Scientist: The target is a cysteine-rich CPCC domain-containing protein from Deinococcus, possibly just one domain of it. The site is mostly loops, where aromatic and other hydrophobic side chains lie among acidic ones. The binder is a nanobody, and each chain is numbered sequentially.

Target: MTEEEKRACRVCGLLDPPPYFPYGEDGFSWDFDICDCCGVMHGYEDITVEGARAYRQQWLAAGGVWQHPSSQPPPEQWDLQQQLSHIPTPFK

Starting nanobody: QVQLQESGGGLVQAGDSLRLSCAASGRNLNIIYMGWFRQAPGKEREFVAASTRGLKYADSVKGRFTISRNNAKNTVYLQMNSLKPEDTAVYYCVAVFNDGDGTFDYRGLKPYWGQGTQVTVSS

Folding the sequences together gives this model.
Amino acid sequence: MTEEEKRACRVCGLLDPPPYFPYGEDGFSWDFDICDCCGVMHGYEDITVEGARAYRQQWLAAGGVWQHPSSQPPPEQWDLQQQLSHIPTPFK
Amino acid sequence: QVQLQESGGGLVQAGDSLRLSCAASGRNLNIIYMGWFRQAPGKEREFVAASTRGLKYADSVKGRFTISRNNAKNTVYLQMNSLKPEDTAVYYCVAVFNDGDGTFDYRGLKPYWGQGTQVTVSS
Repeated sequence: MTEEEKRACRVCGLLDPPPYFPYGEDGFSWDFDICDCCGVMHGYEDITVEGARAYRQQWLAAGGVWQHPSSQPPPEQWDLQQQLSHIPTPFK
Repeated sequence: QVQLQESGGGLVQAGDSLRLSCAASGRNLNIIYMGWFRQAPGKEREFVAASTRGLKYADSVKGRFTISRNNAKNTVYLQMNSLKPEDTAVYYCVAVFNDGDGTFDYRGLKPYWGQGTQVTVSS
């Protein structure tokens, strides 16, 4: 898994600025914070590939809306499909 | 097959302490993390604490609860001090294993949940 993939939310592909890794540098040290974009808790719904995909499907079916813009506002040129492209390959 | 055995719940008064335990049974377990979630009536299950490579706590319990882990016994503990009525919930143990041969594989991750133990804090 690349360094960029280690920073990406496994549900929605949100990239947090370095040196923040929601799953730790080893990919197995979940931080239990809530993703500001999709609302997933890292280490709860996204432990397994199947769980991450199921949460993503529900979030997209609800419109793929940014969940916590007061905590972290979306970028001005935010594009959902571009963000989804950052999802690490095993979790796509 | 892994089984989790929780213990230590009960009815206490505000300000009291409780210690929860959760033991994972099985041989040669490759435990990635163990932790605690809780669910109050009418609410969604919420994170309490986890022992990964570091210790993680929900903001609502920081300074009052302490998680610890005995790897030789595959057991996690939650020391709950200064209990408040809002801590009333069913507390669930979680353990996440890698079901591989020591190689970390995202498809081999296996989460297991305990049946829960009731903690009731009266005012």

Colleague: The structures and binding effects we discuss are all model predictions, so experiments could tell a different story. Initially, the nanobody's CDR1 and CDR2 loops cover target Trp30 and Phe32, CDR3 reaches target Phe28 and Ile47, and the framework rests against target Met41 and Tyr44.

Scientist: Is Y33E/A50P/D105N likely to make the nanobody stickier?

Colleague: No, it is predicted to be far less sticky, with no reliable bound position. Binder Tyr33 in CDR1 normally lies against target Trp30 and Phe32 and hydrogen-bonds to the backbone of target Gly43. Glutamate probably suits that greasy patch poorly. Proline may also distort CDR2 where Ala50 meets target Phe32, while binder Asp105 only grazes target Phe28 to begin with.

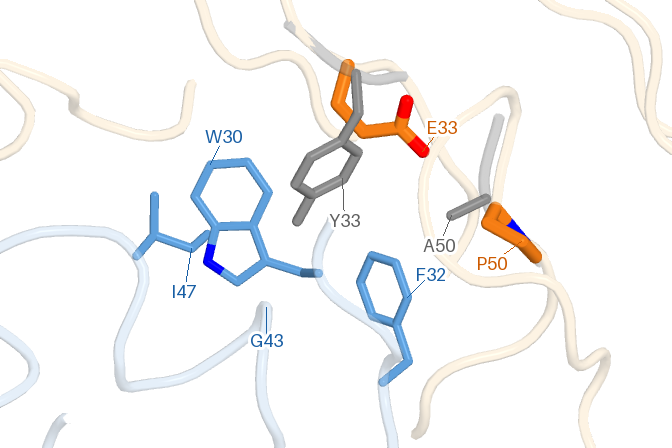
Y33E and A50P overlaid on the earlier pose, with old side chains gray, new ones orange, and target Trp30, Phe32, Gly43 and Ile47 blue. These views use one predicted model apiece and draw its polar contacts as dashes; the text goes by what most predictions agree on, which may be fewer bonds.

Scientist: How does Y33N/F104W compare with the baseline, our best design so far?

Colleague: It probably underperforms by a wide margin, and its placement is uncertain. Asparagine can hydrogen-bond but lacks the broad ring of binder Tyr33. In CDR3, tryptophan adds bulk where Phe104 sits against target Phe28. Either could be responsible.

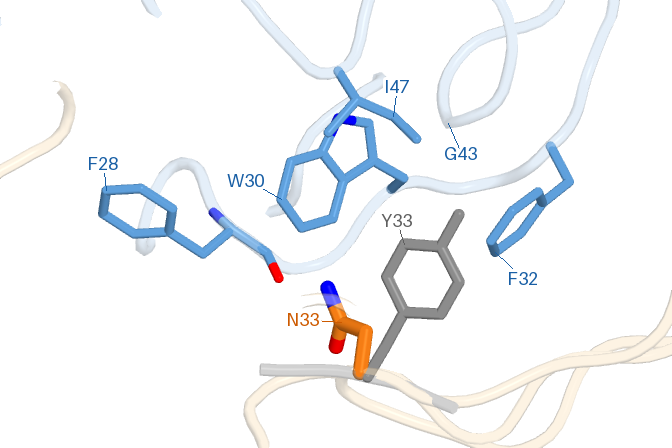
Y33N overlaid on the earlier pose near target Trp30, Phe32 and Gly43.

Scientist: Assume Y33G/A50R/Y106L is introduced. Is binding predicted to drop?

Colleague: Yes, it is predicted to drop steeply, leaving no dependable pose. The binder loses the rings of both Tyr33 and CDR3's Tyr106, which nestles among target Met1, Phe28, Pro90 and Phe91. Arginine may also crowd the space beside target Phe32.

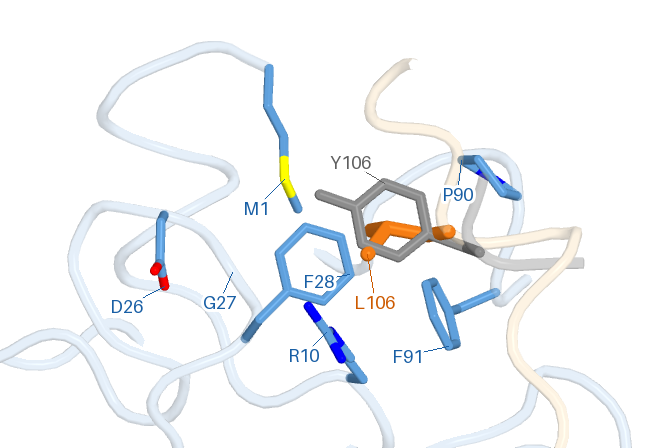
Y106L among target Met1, Phe28, Pro90 and Phe91.

Scientist: Should Y33R/T52S/F104S be avoided?

Colleague: Yes, modelled binding falls sharply, and the mutant cannot be placed with confidence. The serines shrink side chains that touch target Phe32 and Phe28, while arginine puts a flexible, charged group in place of binder Tyr33. Lost hydrophobic packing is a plausible cause.

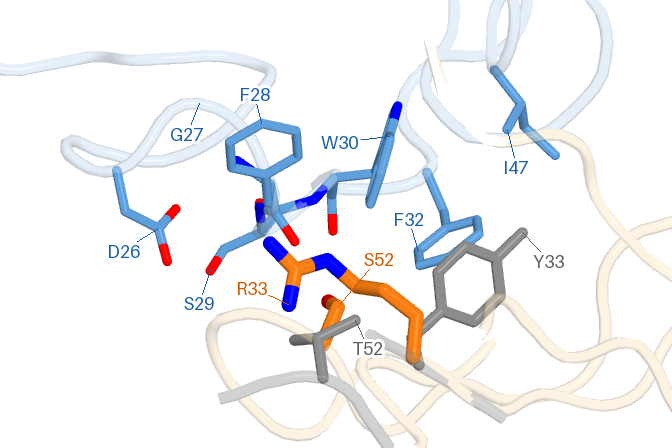
Y33R and T52S overlaid on the earlier pose near target Phe28, Trp30 and Phe32.

Scientist: What's the likely effect of R107E/P111A?

Colleague: A large predicted gain in binding, so this becomes the baseline. Both substitutions are in CDR3. Binder Arg107 sits near the target's Arg53, another positive charge; glutamate removes that likely repulsion and just brushes target Val49. Binder Pro111 rests on target Thr48, whereas alanine meets the hydrophobic target Ile47 and may let the backbone relax. Their contributions cannot be separated.

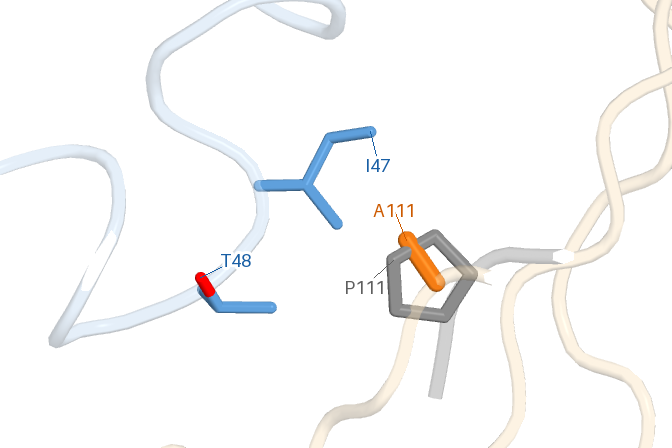
P111A beside target Ile47 and Thr48.

Scientist: Before I put R53Y/F104K/E107L on the order sheet, does it hurt binding?

Colleague: Yes, predicted binding suffers. In CDR2, binder Arg53 trades its salt bridge with target Asp26 for a tyrosine that skims target Ser29. Binder Lys104 now pairs with that aspartate while still touching target Phe28, and binder Leu107 leans on target Val49. These apparently fail to compensate, and binder Tyr33 also loses a contact with target Ile47 present in the baseline.

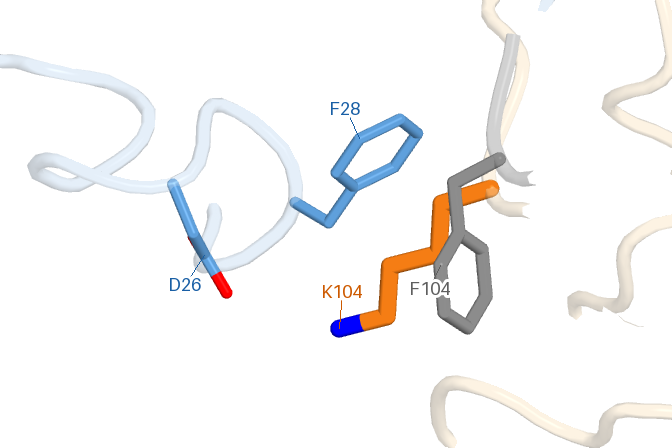
F104K beside target Asp26 and Phe28.

Scientist: Is L55T/K56F/K110Y likely to make it stickier?

Colleague: No, it is expected to be less sticky. In CDR2, position 55 stays off the target, while Phe56 keeps lysine's contact with target Phe32 and adds target Asp31. In CDR3, Tyr110 grazes target Thr48 but loses lysine's light touch on target Glu50. Binder Val96 even gains target Trp30, so the contacts don't readily explain the loss.

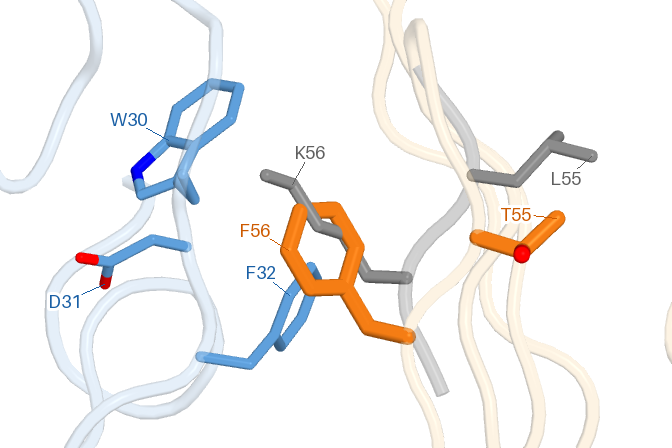
K56F and L55T near target Trp30, Asp31 and Phe32.

Scientist: Evaluate Y33L/K56W/A111Y against the baseline.

Colleague: It probably falls far short, and no trustworthy complex emerges. Leucine is hydrophobic but supplies neither the flat ring nor the hydroxyl of binder Tyr33. The large rings introduced at binder positions 56 and 111 may also fit badly against target Phe32 and Ile47.

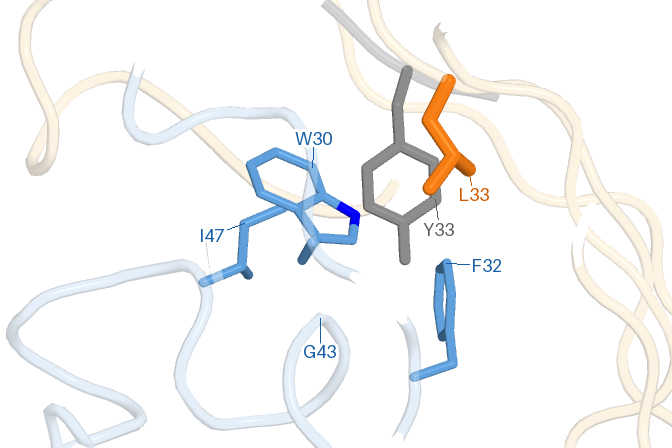
Y33L with target Trp30, Phe32, Gly43 and Ile47.

Scientist: Suppose we introduce Y33T/V96S/L109F. Is binding predicted to drop?

Colleague: Yes, the predicted drop is large, and the binding geometry is unresolved. Besides removing the binder's Tyr33 ring, this puts a polar serine where CDR3's Val96 meets target Ile47. It also enlarges binder Leu109, which fits against target Phe28 and Trp30. Together these may disrupt the hydrophobic centre of the interface.

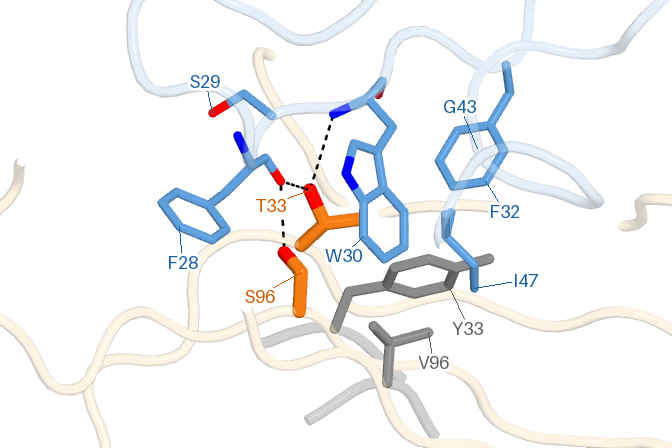
Y33T and V96S near target Trp30, Phe32 and Ile47.

Scientist: Should I steer clear of R53H/Y106R/L109E?

Colleague: Yes, computed binding is far weaker, with no credible pose even though binder Tyr33 remains. Charges replace two CDR3 side chains that cover target Phe28, and burying charge is generally costly. Binder Arg106 might also repel target Arg10, which the tyrosine touches, and histidine is unlikely to keep the salt bridge to target Asp26.

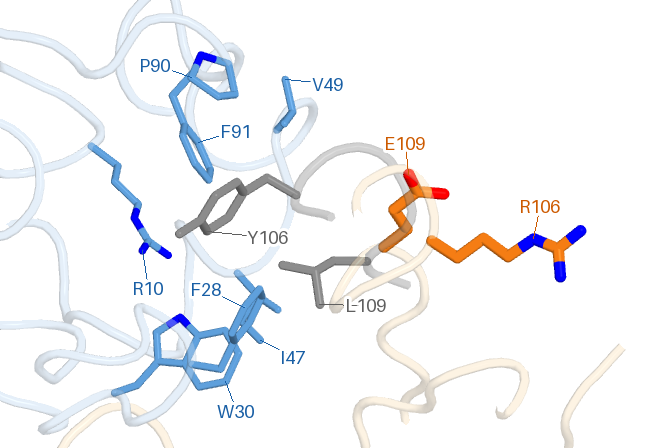
Y106R and L109E overlaid on the earlier pose near target Arg10, Phe28, Trp30 and Phe91.

Scientist: What would T52G/R53T/K56F likely do?

Colleague: It brings a large predicted loss in binding. All three are in CDR2. Glycine gives up threonine's contact with target Phe32, though binder Phe56 still reaches that ring. Binder Thr53 hydrogen-bonds to target Ser29 in place of the salt bridge to target Asp26, possibly a poor exchange. Farther off, binder Leu109 comes away from target Trp30.

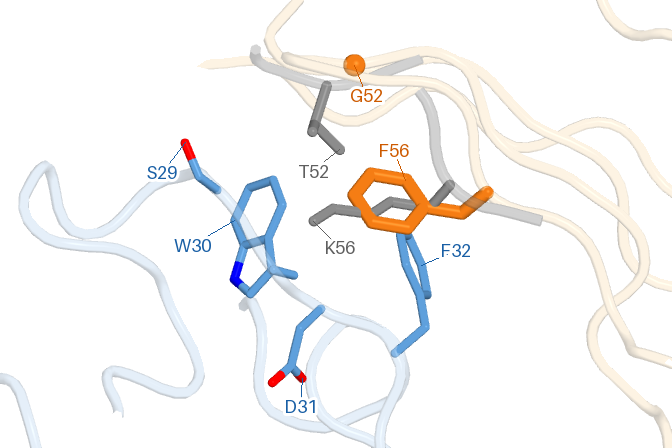
K56F and T52G near target Ser29, Trp30, Asp31 and Phe32.

Scientist: Before I order Y33K/F104R/Y106D, does it harm binding?

Colleague: Yes, severely in the prediction, which cannot settle where the nanobody sits. Three binder rings that together cover target Phe28, Trp30 and Phe32 become charged side chains. The site has acidic residues, but this stretch seems to need nonpolar surface.

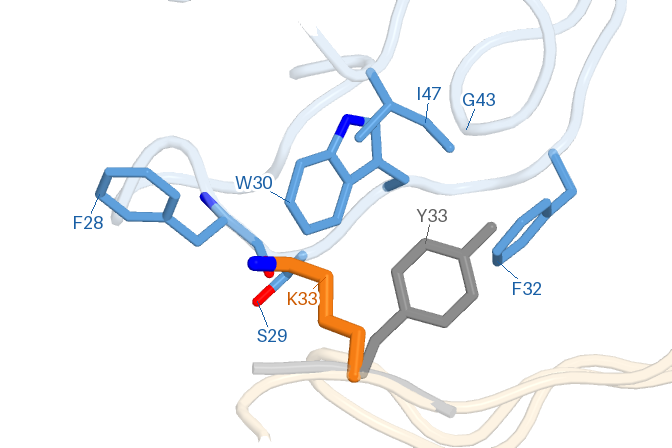
Y33K overlaid on the earlier pose near target Trp30, Phe32 and Gly43.

Scientist: Would D101S/K110S make the binder stickier?

Colleague: No, it is predicted to be far less sticky. In CDR3, position 101 has no lasting target contact either way. Binder Lys110 only brushes target Thr48 and Glu50, and serine keeps the first of those touches. Such small contact changes don't explain so large a loss.

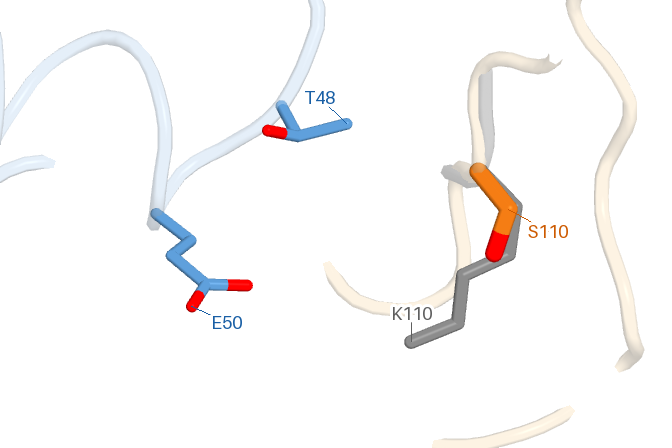
K110S beside target Thr48 and Glu50.

Scientist: How does I32A/Y33E/Y106T measure up to the baseline?

Colleague: It probably does much worse, and its pose is unreliable. Alanine trims CDR1's Ile32, which lies on target Phe28 and Trp30, and glutamate again replaces the neighbouring tyrosine. Threonine is probably too short to span the target pocket around Pro90 and Phe91 as binder Tyr106 does.

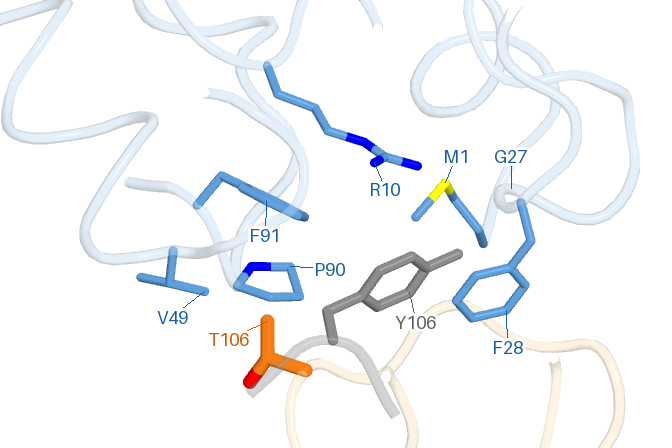
Y106T among target Met1, Arg10, Phe28, Pro90 and Phe91.

Scientist: Assume G54K/F97Y/K110S goes in. Does predicted binding drop?

Colleague: No, it is predicted to rise, and this mutant becomes the baseline. Positions 54 in CDR2 and 97 in CDR3 make no steady target contact before or after, and binder Ser110 merely skims target Thr48. The gains appear in the framework: binder Phe37 and Arg45 reach target Met41, and that arginine hydrogen-bonds to the backbone of target Gly39. Binder Tyr33 loses target Ile47, so the nanobody may be seated a little differently. K110S also occurs in a much worse mutant, so its company seems to matter.

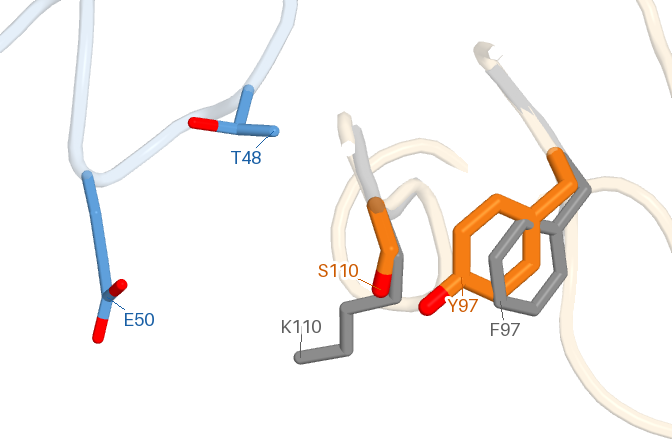
K110S and F97Y with target Thr48 and Glu50.

Scientist: Is T52G/G108N/S110P one to avoid?

Colleague: Yes, expected binding drops greatly, with no convincing bound arrangement. The binder loses the Thr52 side chain beside target Phe32. In CDR3, Gly108 makes no steady contact and Ser110 hardly touches target Thr48. Proline's restricted backbone could reshape that loop, though this mutant doesn't isolate it.

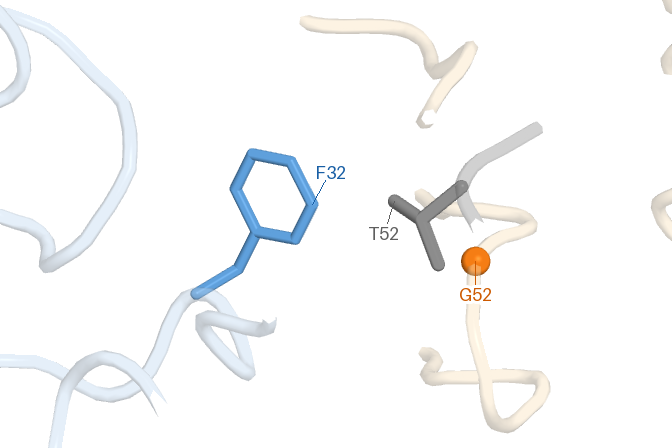
T52G beside target Phe32.

Scientist: What effect should I expect from I31L/D101S/G108N?

Colleague: Likely no real change in predicted binding, so the baseline stays. None of these CDR1 and CDR3 positions engages the target steadily, before or after. D101S and G108N are tolerated here, which cautions against blaming either alone for the earlier losses.

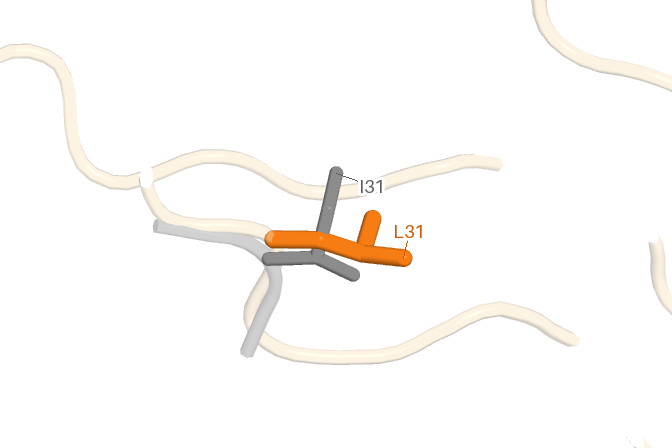
I31L, with no target residue near enough to be drawn.

Scientist: Before I31L/T52G/N98G goes on the order sheet, does it hurt binding?

Colleague: No, it is predicted to help, and it becomes the baseline. Positions 31 in CDR1 and 98 in CDR3 still make no steady target contact, and binder Gly52 loses threonine's contact with target Phe32. The contacts don't account for the gain, although the glycines might let the loops settle differently.

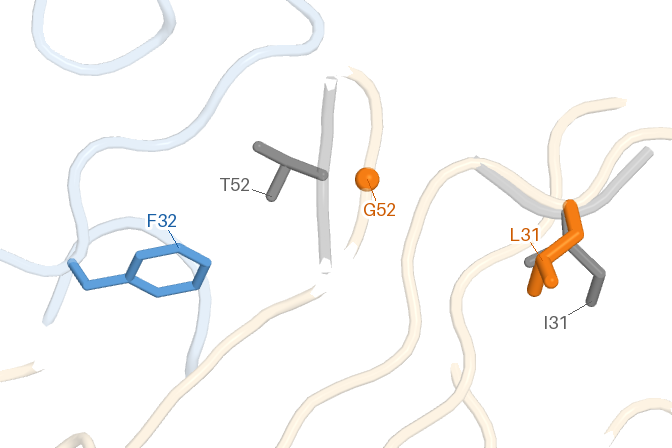
T52G and I31L with target Phe32.

Scientist: Which design is best overall?

Colleague: That one, which carries I31L/T52G/G54K/F97Y/N98G/R107E/K110S/P111A. It is predicted to bind far better than the starting nanobody, with a confidently modelled interface.

Final nanobody: QVQLQESGGGLVQAGDSLRLSCAASGRNLNLIYMGWFRQAPGKEREFVAASGRKLKYADSVKGRFTISRNNAKNTVYLQMNSLKPEDTAVYYCVAVYGDGDGTFDYEGLSAYWGQGTQVTVSS

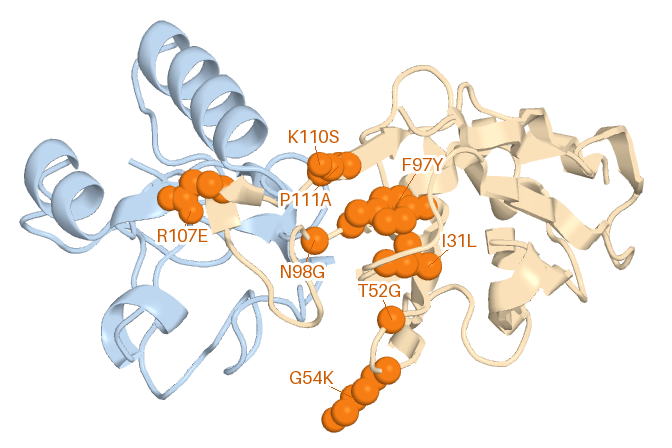
The whole final complex, with the target pale blue, the binder pale orange and side chains that differ from the start as orange spheres.

Scientist: So what does this target want from a binder?

Colleague: The predictions favor aromatic and hydrophobic cover for its loops. Binder Tyr33 supplies a ring against target Trp30 and Phe32, plus a hydrogen bond to the target's Gly43 backbone. Binder Phe104, Tyr106 and Leu109 surround target Phe28, with the tyrosine extending to target Pro90 and Phe91. The binder's small nonpolar Val96 and Ala111 meet target Ile47. Framework Phe37, Arg45, Phe47 and Trp113 cover the target's Met41 and Tyr44 patch, though no mutant tests them.

Around that core, they favor complementary charges: binder Arg53 with target Asp26, binder Arg45 with target Glu45, and glutamate over arginine at binder position 107, where the starting side chain lies near target Arg53.

Scientist: And what should a designer avoid?

Colleague: The predictions disfavor putting small or charged residues in place of the central rings. Every mutant that replaces binder Tyr33, Tyr106 or Leu109 loses a reliable pose, and those replacing binder Arg53, Lys56 or Phe104 all fare worse. These substitutions always come in groups, so individual blame is an inference. T52G and K110S each appear in both gains and losses, so the predictions favor keeping them in the combinations where binding is computed to improve.